# Fitting a nanobody to an Arm DNA-binding domain

An arginine on a loop marks this site on an Arm DNA-binding domain-containing protein from Flavobacteriaceae. With it come aromatic side chains, several lysines, a β-strand and a helix.

Target sequence: MRTSSTFSILFWVYGKRAVNNKANIYIRVTLNGKRVNISLKKKINISTWDEKLQRASGTDKDSRILNLYLNEYNQQQLYFEENAVNAAMSEVVNYLK

Starting nanobody: EVQLQASGGGLVQAGGSLRLSCAASGSFSGAADVAWYRQSPGKERELVAKSDYDDTEYADSVKGRFTISNDAAKNTVDLQMNSLKPEDTAVYYCNAFINIGPRIRDLVIEVWGQGTQVTVSS

Every structure and binding outcome here is computed, with no laboratory measurement behind it. Numbering is sequential along each chain, not by an antibody scheme. Mutations are always in the binder, and each mutant is compared with the parent, the best design so far.

## The strand and the aromatic patch

If Y53F/L107G/E110D goes into the binder, is the complex more or less stable? Prediction: much less stable.

The parent's Tyr53, Leu107 and Glu110 meet target Lys41, Val36 and Tyr14, respectively. The mutant has no reliable pose. Glycine offers valine no hydrophobic partner, and a shorter acid may miss the tyrosine.

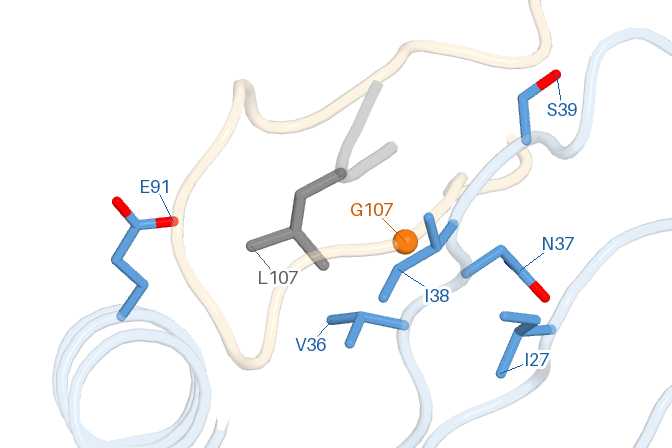
L107G overlaid on the parent's pose near target Val36 and Ile38, with the old side chain gray, the new orange and target residues blue. Each close-up shows one of several predicted models, with close polar atoms joined by dashes; the text goes by what most predictions agree on, which may be fewer bonds.

A96I/F97S: keep or toss? Prediction: toss; binding worsens sharply.

In the parent's CDR3, Ala96 grazes target Arg17, while Phe97 rests against Trp12, Tyr14, Arg17 and Tyr26. No convincing complex emerges, perhaps because small, polar serine leaves that aromatic patch uncovered.

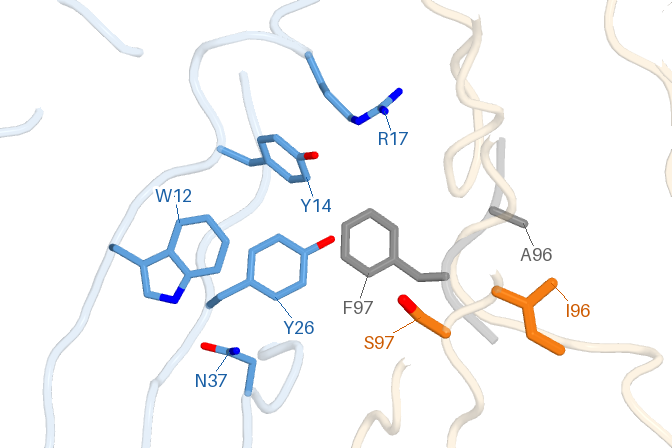
A96I/F97S near target Trp12, Tyr14, Arg17 and Tyr26.

Does A31W/V34G/R105E increase binding, decrease it or leave it unchanged? Prediction: decreased.

The parent's Ala31 has no steady partner, and Val34 and Arg105 only brush target Arg17 and Ile38. The mutant's placement is uncertain, and such faint contacts do not explain the loss.

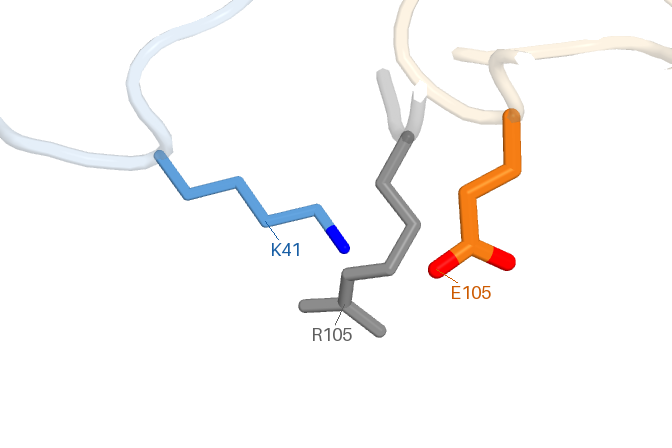
R105E near target Lys41.

Is A32D/F97M an improvement? Prediction: no, it is on par.

Asp32, like the alanine, finds no partner. Met97 keeps target Tyr14 and Tyr26 but releases Trp12 and Arg17, suggesting that a flexible hydrophobic chain can substitute for the ring.

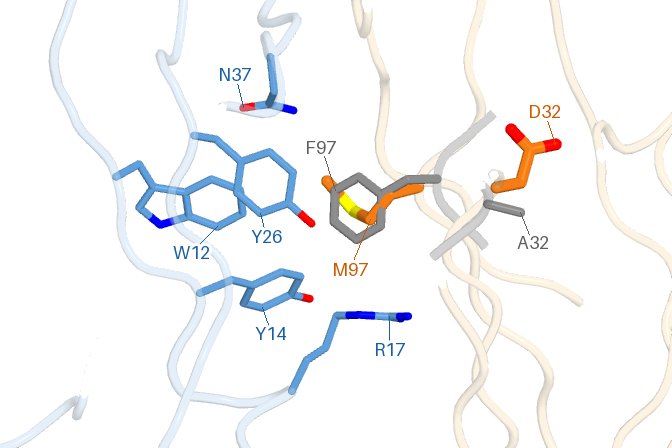
A32D/F97M with target Trp12, Tyr14, Arg17 and Tyr26.

Would V34G/F97Y make the complex more or less stable? Prediction: far less stable.

There is no dependable pose. Tyrosine adds a hydroxyl where Phe97 meets the target's aromatics, while glycine may loosen the binder beside target Arg17. Either could be responsible.

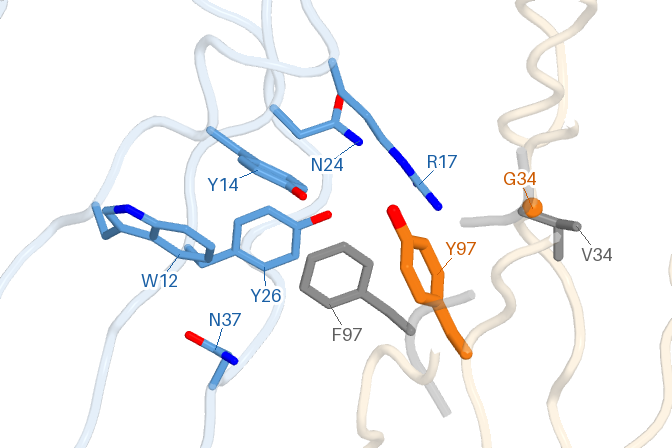
V34G/F97Y overlaid on the parent's pose near target Tyr14, Arg17 and Tyr26.

## The helix and the strand edge

Keep or toss A35P/Y53E/I100L? Prediction: toss; binding is much worse.

The parent's Ala35, Tyr53 and Ile100 lean on target Arg17, Lys41 and Tyr95, respectively. The mutant cannot be placed confidently. Proline lacks a backbone NH and may distort the binder, though it is not tested alone.

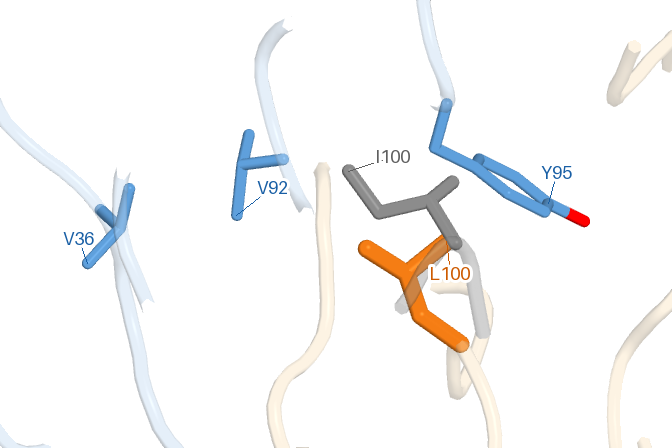
I100L near target Val36, Val92 and Tyr95.

How does V34T/G101A/R103Y affect binding? Prediction: essentially unchanged.

Thr34 skims target Arg17 as valine does. Ala101 loses glycine's faint touch on target Glu91, and Tyr103 gives up arginine's salt bridge to it. That bridge appears dispensable, as exposed ion pairs often are.

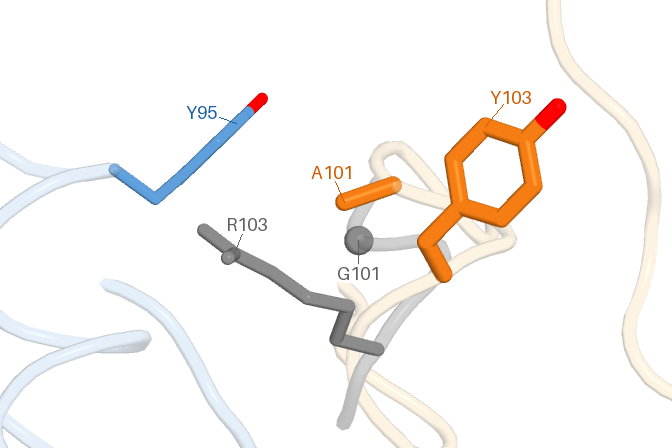
G101A/R103Y near target Tyr95, with the parent overlaid on the new pose.

Does F97M/I98V/D106N improve on the parent? Prediction: yes, and it becomes the new parent.

Met97 contacts target Tyr14, Tyr26 and Asn37, while position 98 stays uninvolved. Asn106 loses the salt bridge to target Lys41, but keeps the backbone pairing with Ser39 and adds a hydrogen bond to that backbone. This may secure the strand edge, although no mutation is isolated.

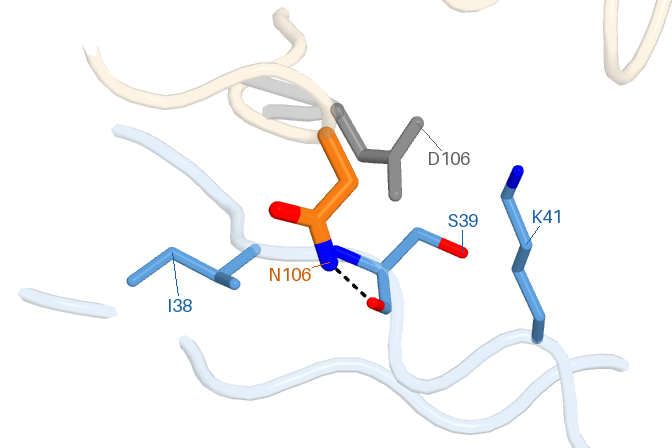
D106N beside target Ile38, Ser39 and Lys41.

With A32D/L107K, is the complex more or less stable? Prediction: much less stable.

The parent's Ala32 has no partner, whereas Leu107 nestles against target Val36 and Ile38. No trustworthy pose results. Since Asp32 is tolerated earlier, a charge among these hydrophobic side chains is the likelier cause.

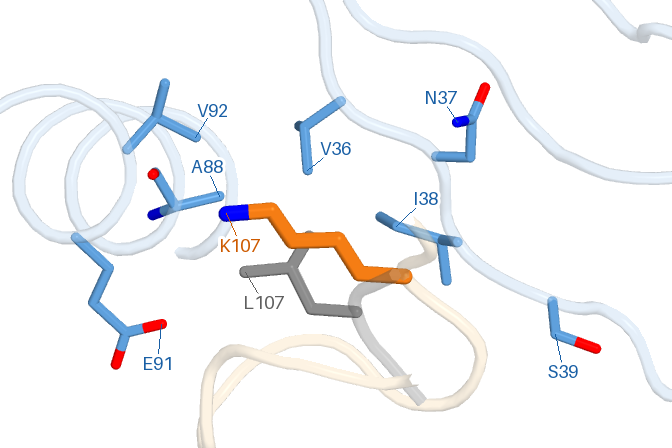
L107K overlaid on the parent's pose near target Val36, Ile38 and Val92.

A32D/V34A/V108T: keep or toss? Prediction: keep; binding improves, making this the parent.

In CDR1, Asp32 now hydrogen-bonds to target Tyr26 and Ser39 and forms a salt bridge with Lys41. Ala34 still grazes target Arg17, and Thr108, shaped like valine, preserves the Tyr26 packing and Asn37 backbone pairing. Asp32 plausibly helps, though its earlier idleness suggests context matters.

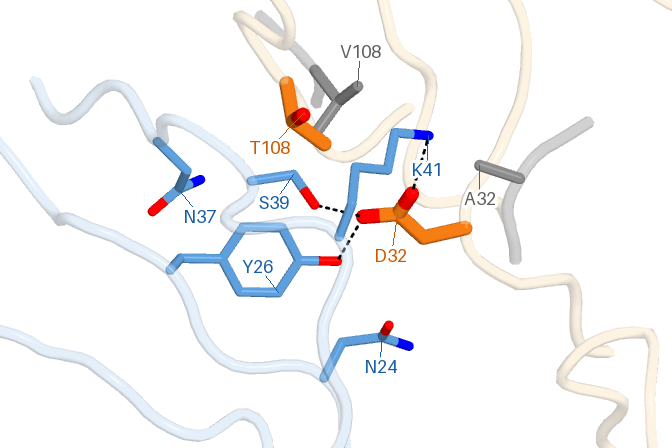
A32D/V108T with target Tyr26, Asn37, Ser39 and Lys41.

Does A35D/T108W/E110D raise binding, lower it or leave it alone? Prediction: greatly lowered.

The parent's Ala35 and Glu110 both meet target Arg17, and Thr108 lies against Tyr26 and Asn37. The mutant's pose is unresolved. Tryptophan may crowd the paired strands, and the shorter Asp110 may miss target Tyr14 and Arg17.

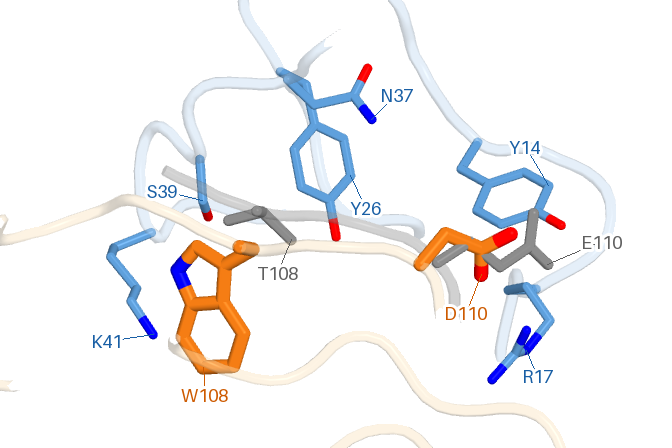
T108W/E110D overlaid on the parent's pose near target Tyr14, Arg17, Tyr26 and Asn37.

Is R105V/I109S an improvement? Prediction: yes, and it takes over as parent.

Where Arg105 only brushes target Ile38, Val105 packs against Ala88 and makes a backbone hydrogen bond to Glu91. Ser109 gives up isoleucine's contact with target Val92, while binder Leu107 gains Tyr95. CDR3 seems to resettle against the helix's nonpolar face.

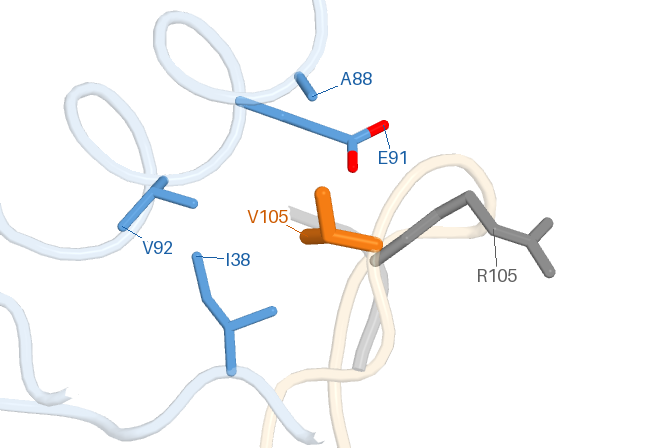
R105V near target Ile38, Ala88, Glu91 and Val92, with the parent overlaid on the new pose.

## The target's loops and their neighbors

Does T56M/E57Y/M97F/N106D leave the complex more or less stable? Prediction: far less stable.

In CDR2, Met56 loses a faint contact with target Val19, and Tyr57 loses glutamate's hydrogen bond to the Asn20 backbone. Phe97 keeps methionine's partners and Asp106 regains the Lys41 salt bridge, but binder Asp32 leaves target Tyr26. Asp106 may compete with Asp32 near that lysine.

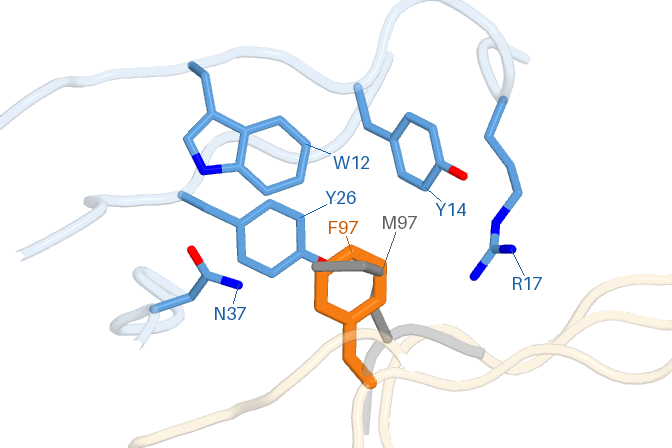
M97F among target Trp12, Tyr14 and Tyr26.

Keep or toss S29R/Y53D/D54G/E57D? Prediction: keep; binding improves, so this becomes the parent.

Position 29 remains without a partner, and Asp53 just reaches target Lys43. Gly54 loses the salt bridge to that lysine, and Asp57 loses the Asn20 bond. These changes hardly explain the gain. It may be indirect, as binder Asp52, Ile100 and Val105 pick up target Asn24, Tyr95 and Ile38, respectively.

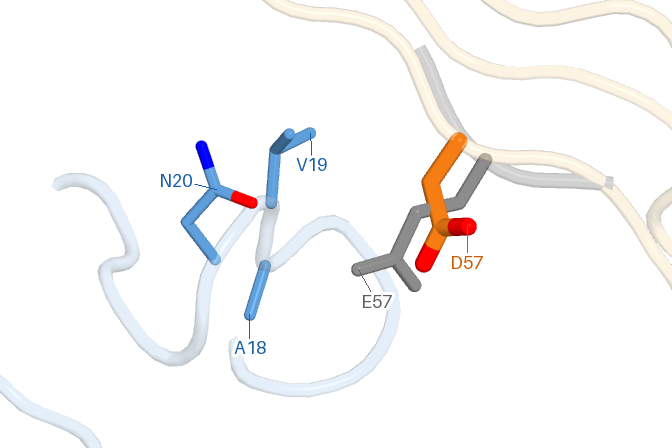
E57D beside target Ala18, Val19 and Asn20.

Is binding increased, decreased or unchanged by D33W/K50D/P102R? Prediction: strongly decreased.

Trp33 trades a salt bridge with target Arg17 for Tyr14 and Tyr26 contacts. Asp50 pairs with Arg17 instead, but loses lysine's hydrogen bonds to the Lys16 and Ala18 backbone. Arg102 adds target Tyr95 to proline's Glu91 contact. Binder Ala35 and Asn95 also release Arg17, so a disrupted grip on this loop probably outweighs the additions.

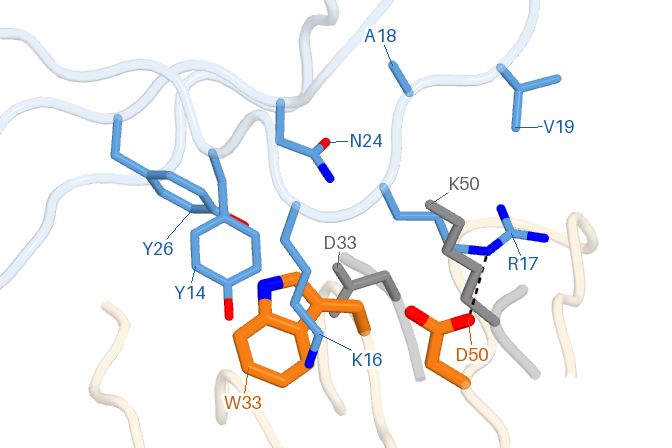
D33W/K50D around target Tyr14, Lys16, Arg17, Ala18 and Tyr26.

Is D32F/D52N better than the parent? Prediction: no, it is a step backward.

Phe32 touches target Tyr26 and Ser39 but cannot supply aspartate's hydrogen bonds or its Lys41 salt bridge. Asn52 keeps the bond to target Asn24 and swaps the Lys43 salt bridge for hydrogen bonds. Removing acids beside lysines plausibly hurts.

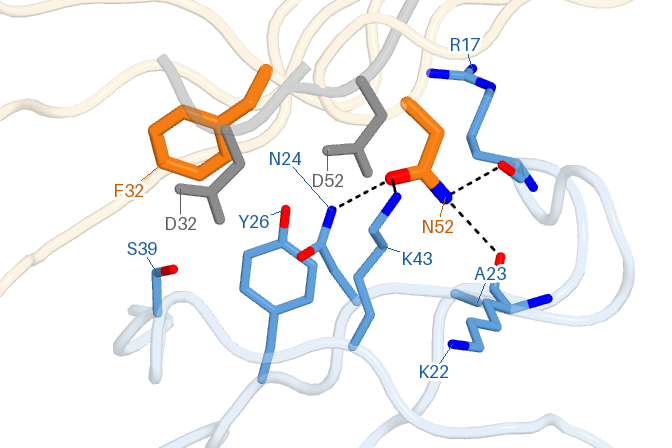
D32F/D52N with target Asn24, Tyr26, Ser39 and Lys43.

If D52K/N95Y/T108D goes in, is the complex more or less stable? Prediction: much less stable.

No credible pose appears. Lys52 would put like charges together at target Lys43, tyrosine would displace binder Asn95's hydrogen bonding to Arg17, and Asp108 would press a charge against Tyr26. Any could contribute.

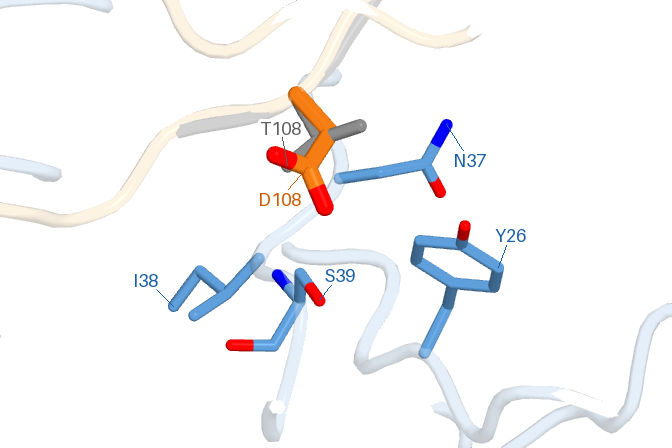
T108D overlaid on the parent's pose beside target Tyr26 and Asn37.

A34M/D52N/M97L: keep or toss? Prediction: either, as binding is about the same; the parent stays.

Met34 only skims target Arg17, and Leu97 retains Tyr14 and Tyr26 without Trp12. Asn52 hydrogen-bonds to target Asn24 and Lys43, while binder Asp53 takes over the salt bridge. This tolerance points to Phe32 as the likelier problem in D32F/D52N.

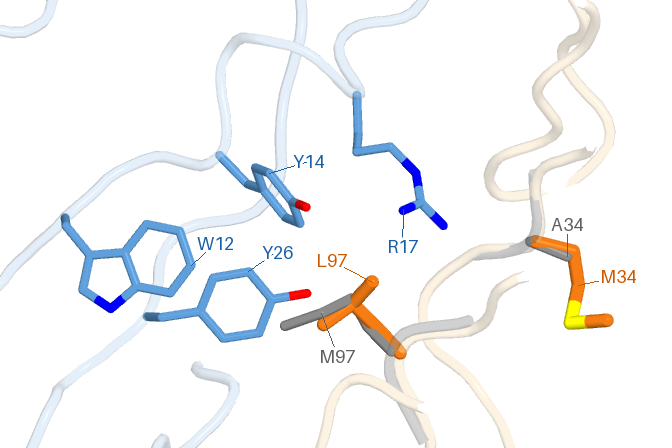
A34M/M97L near target Trp12, Tyr14, Arg17 and Tyr26.

What does D33E/D55T/T56I do to binding? Prediction: it decreases sharply.

Thr55 and Ile56 lose contact with target Val19. The longer Glu33 keeps the Arg17 salt bridge and reaches Asn24 and Tyr26, while binder Asp32 loses Tyr26 and Ser39. The two acids may compete for the same space.

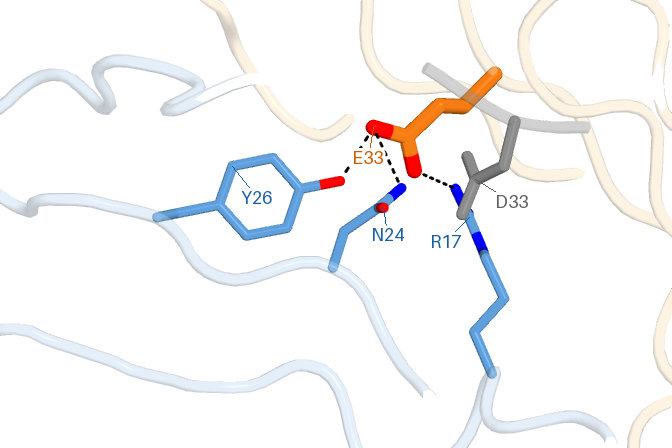
D33E with target Arg17, Asn24 and Tyr26.

## What this target wants

The best design is the S29R/Y53D/D54G/E57D mutant, which also inherits F97M/I98V/D106N, A32D/V34A/V108T and R105V/I109S. It has a confidently modelled interface and is predicted to bind far better than the start.

Final nanobody: EVQLQASGGGLVQAGGSLRLSCAASGSFRGADDAAWYRQSPGKERELVAKSDDGDTDYADSVKGRFTISNDAAKNTVDLQMNSLKPEDTAVYYCNAMVNIGPRIVNLTSEVWGQGTQVTVSS

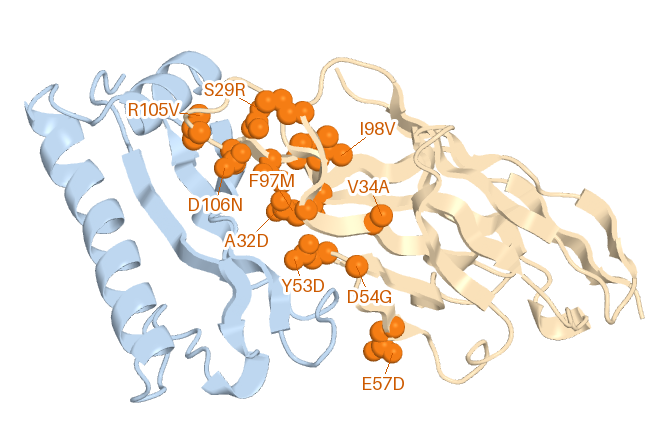
The final complex, with the target pale blue, the binder pale orange and side chains differing from the start as orange spheres.

Because the mutations come in groups, preferences at single positions are inferences. Around target Arg17, the predictions favor acids at binder positions 33 and 110, small Ala35, hydrogen-bonding Asn95, and Lys50 holding the loop's backbone. They favor Asp32 between target Tyr26, Ser39 and Lys41, and aspartate or asparagine at 52 facing Asn24 and Lys43.

The target's aromatic patch suits a hydrophobic residue at 97, with methionine in the best design. Asn106 and a compact, β-branched residue at 108 pair with the target's strand, while nonpolar Ile100, Pro102, Ile104, Val105 and Leu107 cover the helix and the adjoining strand residues.

The predictions disfavor mutants with glycine at 34, serine or tyrosine at 97, glycine or lysine at 107, or bulk or charge at 108. They also argue against adding contacts at the expense of the polar networks around target Arg17 and Tyr26.